The patch of PatD that this nanobody covered was made of helices, with glutamines and a few charged side chains set among leucines, valines, a methionine and phenylalanines. PatD is a heterocyst frequency control protein from cyanobacteria, and the sequence used may be just one domain of it. All structures and binding effects described here were computed, and none was measured.

Target sequence: MVLPFTHRQNLQQFQQALTDLQHQTASSELNPAQLRESVQTLQALFQRQISPLLAEEGEAAIAPRVSSILTEIHKQLQLLAMDVTFLQVSRQSATGQQRLTQMRDRIATILRYCEPLLSAE

Starting nanobody: EVQLVESGGGLVQPGGSLRLSCAASGYTSGIDLMGWYRQAPGKGREFVAAIFKDGEALYADSVKGRFTISRDNSKNTVYLQMNSLRAEDTAVYYCAAYEGFGFDADYWGQGTQVTVSS

The two are predicted to dock like this:
Amino acid sequence: MVLPFTHRQNLQQFQQALTDLQHQTASSELNPAQLRESVQTLQALFQRQISPLLAEEGEAAIAPRVSSILTEIHKQLQLLAMDVTFLQVSRQSATGQQRLTQMRDRIATILRYCEPLLSAE
Amino acid sequence: EVQLVESGGGLVQPGGSLRLSCAASGYTSGIDLMGWYRQAPGKGREFVAAIFKDGEALYADSVKGRFTISRDNSKNTVYLQMNSLRAEDTAVYYCAAYEGFGFDADYWGQGTQVTVSS
């Protein structure tokens, strides 16, 4: 699964933003408003630099497997936004921990979706 | 631009069933995720269920196993089948739709009342 150099650079930037978000969710000083801003940045990065790949046609069209992976990442980013919203309204510690765990699992899943797209060969 | 119209609410006894419908009209081409929220008296709005165009669905923990969301893409309509209803399910149910990425739904219906009472 091979993407042009520029596309891989954009995906690496996206992957780094995901990793930064992952570390943020592990912090004992988690700030829901800051978390929301980080997810918004991640979404904007995907929308600006990665989503256009799904619209390419003809010889520039990406492989169907790559397109499928990017579509799944898009859906997971929408669900991640919802996770943040649910965390912000859940103040009980047990419920909040469950939602935070679900959010961490989602970030890890998105990172796993990125792996085959960044493989050189 | 997008209009959402709910139907199917009503009064039902505990253990009963209801099926809600939400029809979307207008410029719906950018709507991938649609679903349901509910609001009980004196409480905040609570997520219930949502479904993508490809049929992948998600549910709040409080309704898993009892509610099923589905959609008919040819009619731009989503359905919420509610089984094993409980008094705590009493609420106004709102259809919601997301245009692109969003923390909050972009479009809302006017709501349909569901009352679970003996």

Residues are numbered sequentially along each chain, without an antibody numbering scheme. Mutations always refer to the binder, and each variant was compared with the template, the best design up to that point.

At the start, the binder's CDR3 set F101 and F103 against the target's helices. CDR2 lay over the target's K75 and L79, while the framework residue F47 covered the target's M82 and F86.

The first variant, E56H in CDR2 with D104T in CDR3, was expected to be a weaker binder. E56 had formed a salt bridge with the target's K75, despite sitting near the like-charged E72. Histidine only grazed the target's L79, T104 made no lasting contact, and the pose shifted. The lost bridge is a plausible cause, though the mutations were not separated.

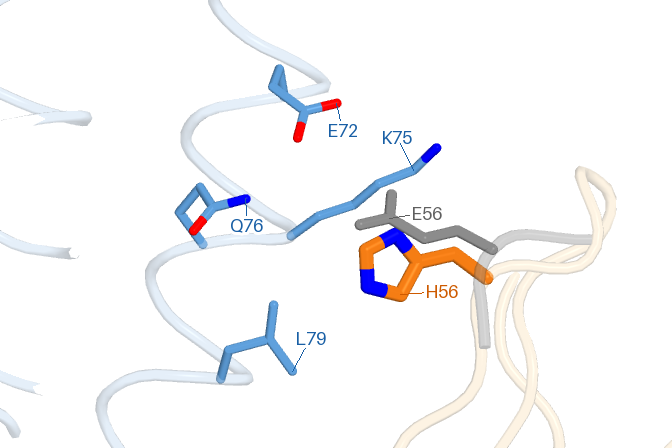
E56H beside the target's E72, K75 and L79, with the old side chain in gray, the new one in orange and target residues in blue. Here and below, any dashes link polar atoms that lie close in one sampled model; the text follows the consensus of the predictions, so the two can differ.

F101K, in CDR3, was predicted to be deleterious. The phenylalanine had nestled among the target's Q43, F46, Q47, H74, L77 and Q78, whereas lysine found no stable partner. This site probably favors a hydrophobic group over a charge that is costly to take out of water.

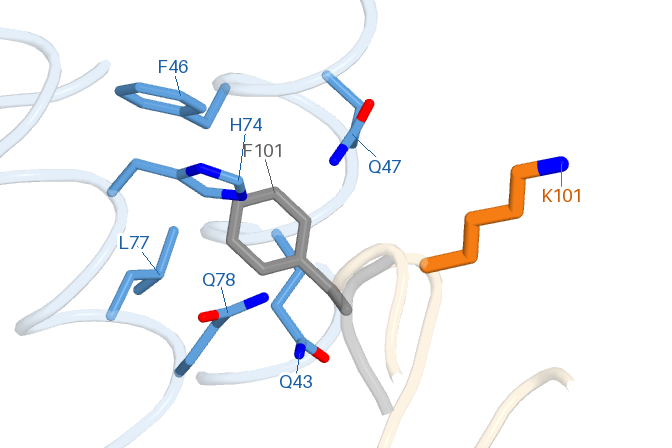
F101K with the target's Q43, F46, Q47, H74, L77 and Q78.

Pairing F52W in CDR2 with F101L left predicted binding about the same. Leucine reached the same target residues as phenylalanine, suggesting that an aromatic ring was dispensable there. Tryptophan stayed against the target's K75 and Q78 and exchanged L79 for H74.

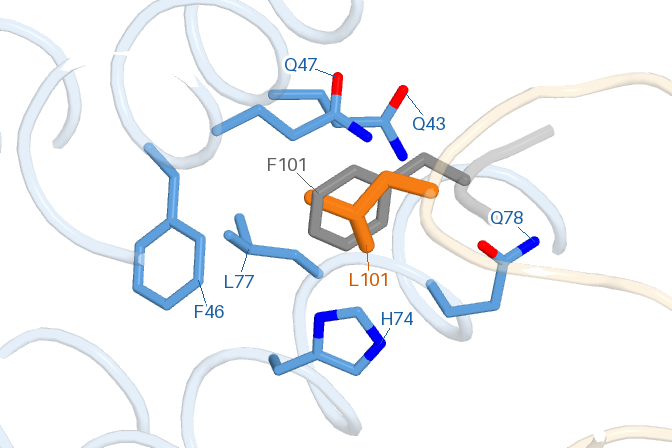
F101L among the target's Q43, F46, H74 and L77.

With G102E in CDR3, predicted affinity fell sharply. The glycine's backbone had hydrogen-bonded to the target's Q78, and the variant could not be placed reliably on the target. A long, charged side chain may not fit where the loop runs so close to the helix.

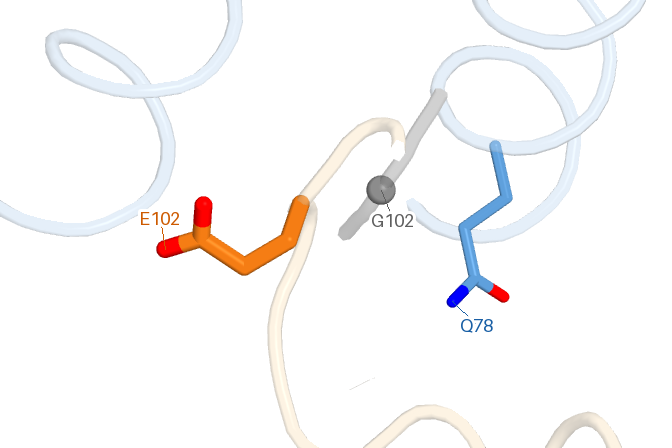
G102E and the target's Q78.

The combination of F52Y and F103S was inferior by the score. F103 had spread across the target's R36, V39, Q40, A81 and V84, with a backbone hydrogen bond to T85. Serine kept only A81 and a hydrogen bond to T85. Tyrosine hydrogen-bonded to the target's H74 but let go of Q78 and L79. The new polar contacts apparently did not repay the lost packing.

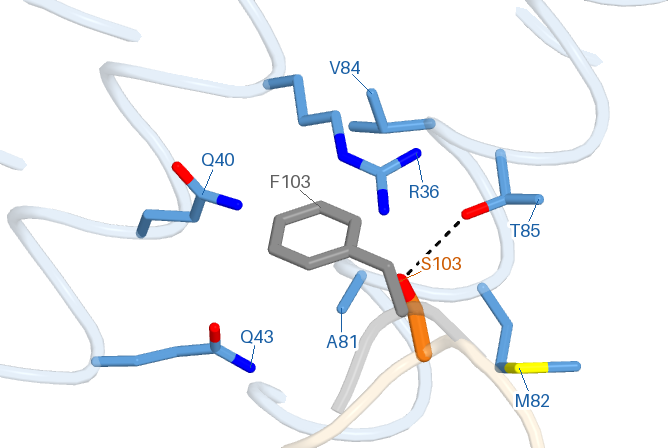
F103S near the target's R36, A81, V84 and T85.

F103A alone was predicted to be strongly deleterious. No dependable pose emerged. A methyl group cannot cover the surface the ring had occupied, which points to F103 as an anchor.

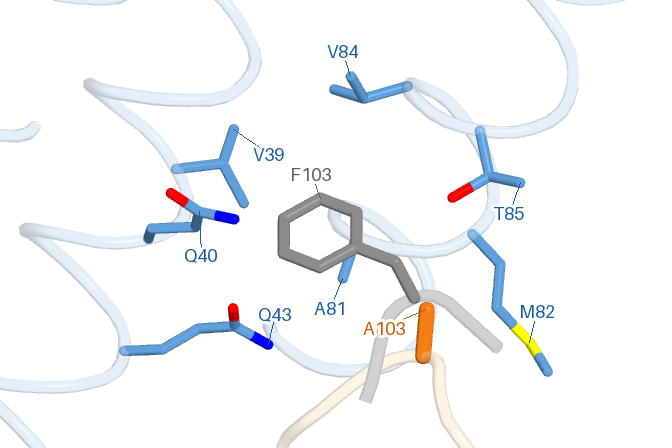
F103A facing the target's V39, Q40, A81 and V84.

Predicted binding was weaker with F101N. Asparagine hydrogen-bonded to the target's H74 and, through its backbone, to Q43, but no longer lay against F46, Q47, L77 or Q78. As with lysine, a polar side chain seemed a poor substitute for hydrophobic bulk.

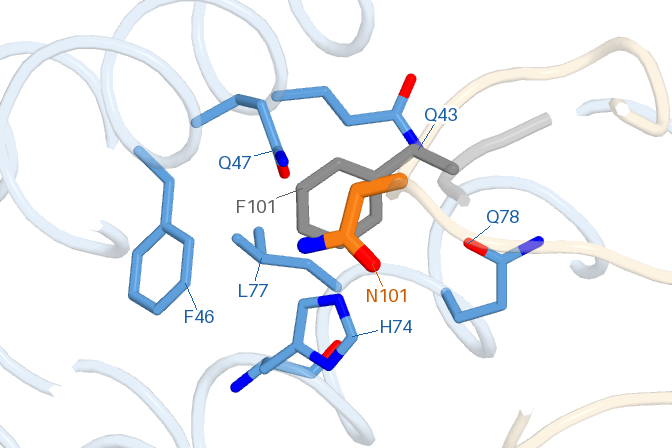
F101N with the target's Q43, F46, H74 and L77.

A variant carrying F52M and D54E in CDR2, together with F103V, was far inferior by the score. It had no reliable pose to inspect. Two aromatic rings were gone and the aspartate that had paired with the target's K75 was lengthened, so the blame cannot be assigned.

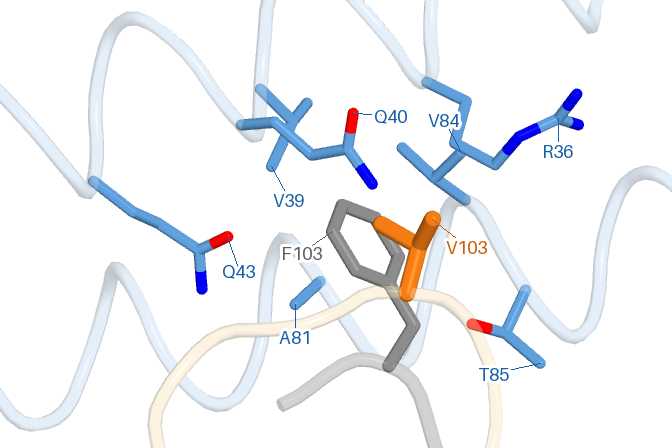
F103V with the target's V39, Q40, A81 and V84.

F52L, combined with Y98W and F101Y in CDR3, was expected to make a much weaker binder. All three original side chains had touched the target's Q78. Crowding or poorer packing there is conceivable, but the modelled complex was too uncertain to tell.

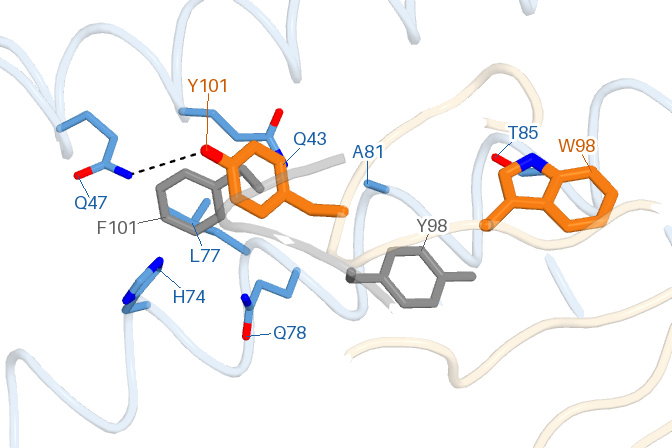
F101Y and Y98W around the target's H74, L77, Q78 and A81.

Predicted affinity dropped steeply when L33H in CDR1 accompanied F103A. L33 had rested on the target's Q78, and the variant's placement was unresolved. F103A had done similar damage alone, so little can be learned about the histidine.

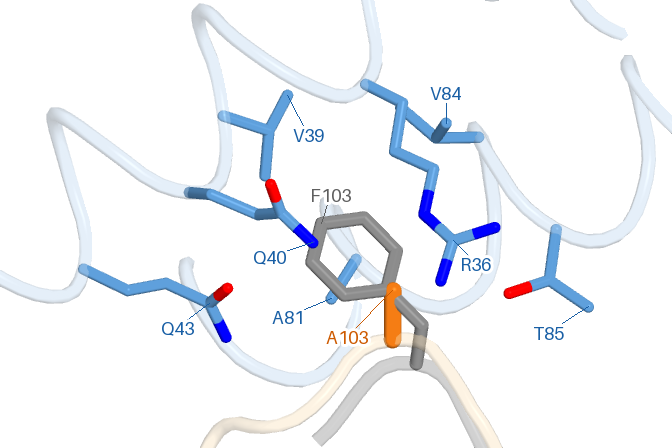
F103A opposite the target's R36, V39, A81 and V84.

E56K made predicted binding much weaker. The charge reversal replaced a salt bridge to the target's K75 with likely repulsion, and no trustworthy pose remained. Along with the histidine variant, this suggests that pairing with K75 mattered more than relieving the repulsion from the target's E72.

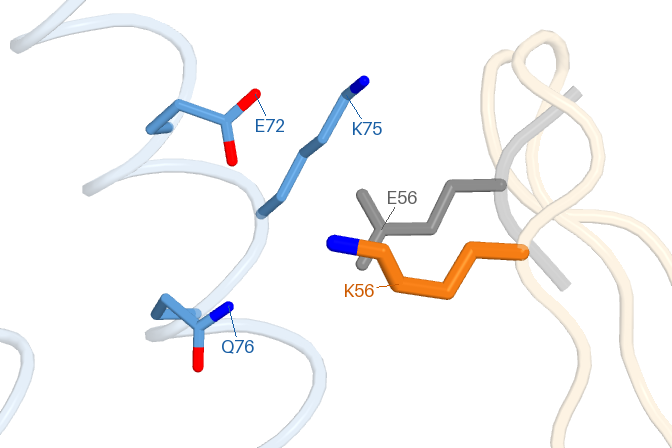
E56K beside the target's E72, K75 and Q76.

Together, D32N in CDR1, L58I in CDR2 and G102S were predicted to be neutral. Position 32 had no lasting contact before or after, and isoleucine covered the target's L79 and M82 as leucine had. Although the pose moved, serine preserved the backbone bond to the target's Q78, so a small side chain appeared acceptable at 102.

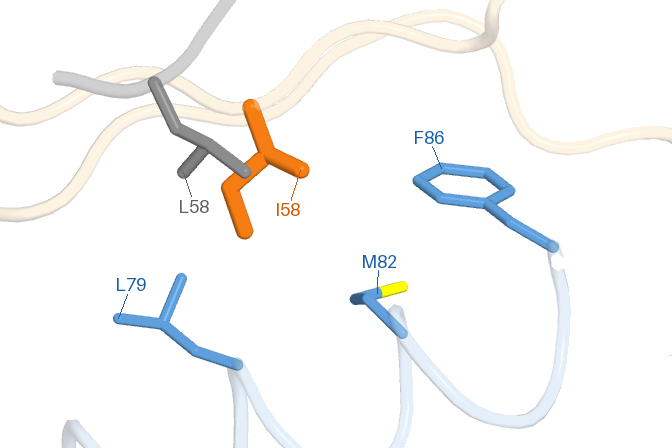
L58I over the target's L79, M82 and F86.

G100D, in CDR3, raised predicted affinity greatly and became the new template. Glycine had only brushed the target's Q78, whereas aspartate hydrogen-bonded to H74. Next door, the backbone of the binder's F101 gained hydrogen bonds to the target's Q43 and Q78. The aspartate probably both supplied a partner for the histidine and steadied a flexible loop.

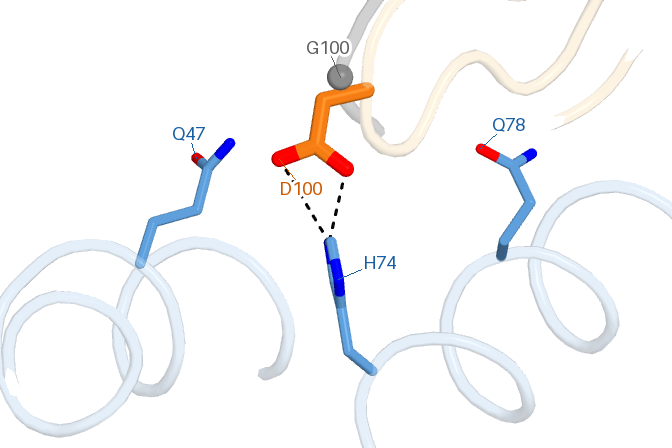
G100D with the target's Q47, H74 and Q78.

Adding G102S and D104E gave a variant that was superior by the score, and both were carried forward. D104 had hardly reached the target's R36, but glutamate, longer by a methylene, formed a salt bridge with it. S102 kept the backbone bond to the target's Q78. The bridge is the likelier explanation, although D104E was never tried alone.

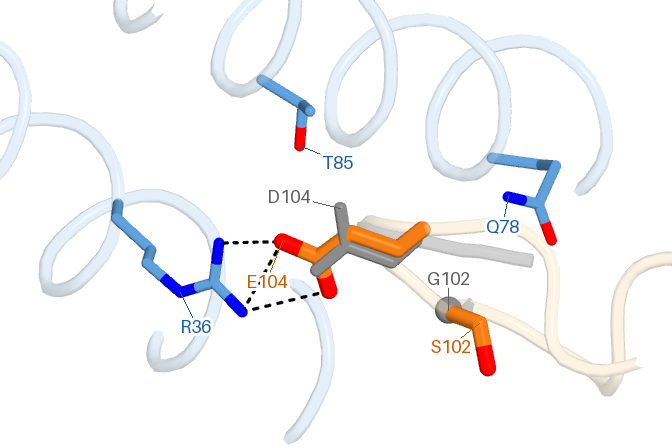
G102S and D104E with the target's R36, Q78 and T85.

D32Y with L58Y was predicted to be deleterious. Y32 leaned on the target's H74. Y58 reached beyond the target's L79 to M82 and F86 and hydrogen-bonded to D83 and R99. However, the pose shifted, and the binder's L33 and F47 came off the target's M82. The new contacts may have come at the expense of the existing fit.

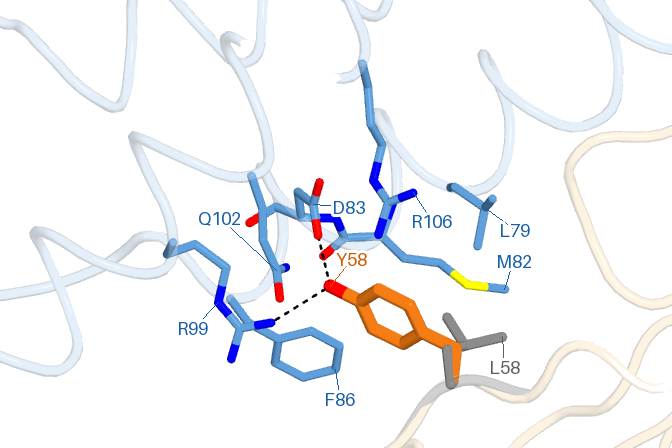
L58Y with the target's L79, M82, D83, F86 and R99, the old binder overlaid on the new pose.

E99R in CDR3 plus F101L gave much weaker predicted binding. The binder's E99 had only skimmed the target's Q78, and arginine held no steady contact. The binder repositioned, with L101 now against the target's L54 and H74 and away from Q43 and L77. Since leucine had been tolerated earlier, the charge reversal is the main suspect, though its own contacts do not show why.

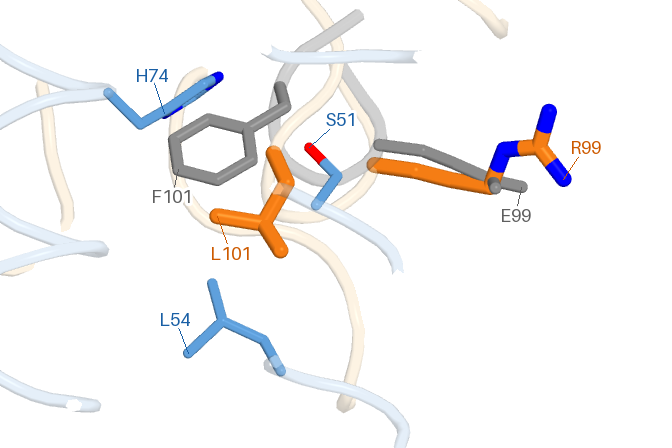
F101L and E99R with the target's S51, L54 and H74, the old binder overlaid on the new pose.

G30N in CDR1, with D32Y and F101L, was predicted to be beneficial, and this variant became the template. D32 had made only glancing contact with the target's K75. Tyrosine hydrogen-bonded to that residue's backbone and lay against H74 and Q78. L101 retained the backbone bonds to the target's Q43 and Q78, while N30 had no lasting partner. Y32 offers the clearest new contacts, but the credit belongs to the set.

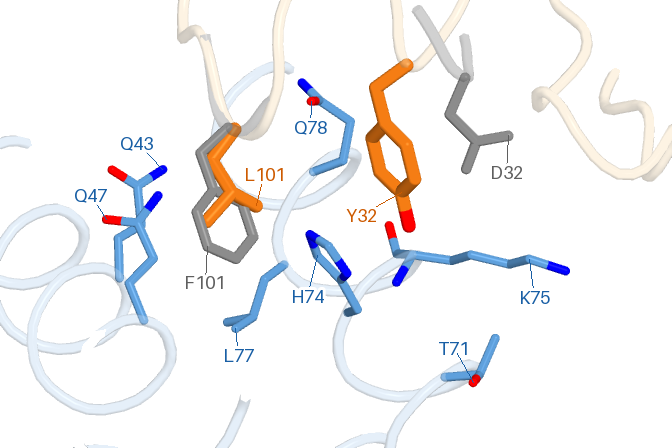
F101L and D32Y around the target's Q43, H74, K75, L77 and Q78.

Y98S was expected to yield a far weaker binder. In the template, this CDR3 tyrosine rested on the target's M82, which serine did not engage. The pose shifted, and the binder's Y32 and L33 lost contacts too, suggesting that the ring helped seat the neighboring loop.

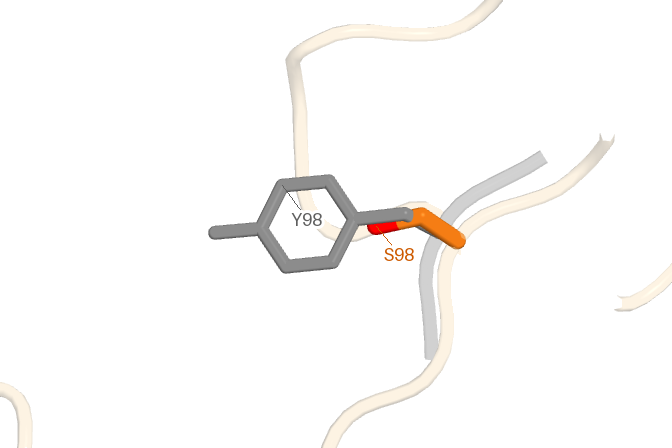
Y98S, with the old binder overlaid on the new pose and no target residue near enough to draw.

The best design overall carried G30N, D32Y, G100D, F101L, G102S and D104E. It was far superior to the start by the score, and its interface was modelled with confidence.

Final nanobody: EVQLVESGGGLVQPGGSLRLSCAASGYTSNIYLMGWYRQAPGKGREFVAAIFKDGEALYADSVKGRFTISRDNSKNTVYLQMNSLRAEDTAVYYCAAYEDLSFEADYWGQGTQVTVSS

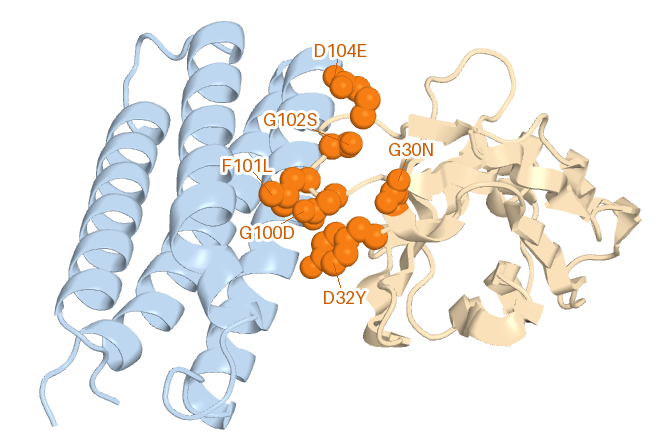
The final complex, with the target in pale blue, the binder in pale orange and side chains that differ from the start as orange spheres.

The predictions favor a binder whose CDR3 carries the interface with hydrophobic side chains. That means phenylalanine at 103 over the target's V39, A81 and V84, leucine or phenylalanine at 101 by its H74 and L77, and tyrosine at 98 on its M82. Position 102 does best small, with its backbone bonded to the target's Q78.

Around this core, the models prefer acids with specific partners: D100 for the target's H74, E56 for its K75 (which D54 also bridges) and probably E104 for its R36. Tyrosine at 32 can add packing in the right combination. The predictions argue against shrinking 98 or 103, putting polar or charged groups at 101, placing glutamate at 102 or reversing the charge at 56. Less certainly, they also disfavor arginine at 99 and tyrosine at 58.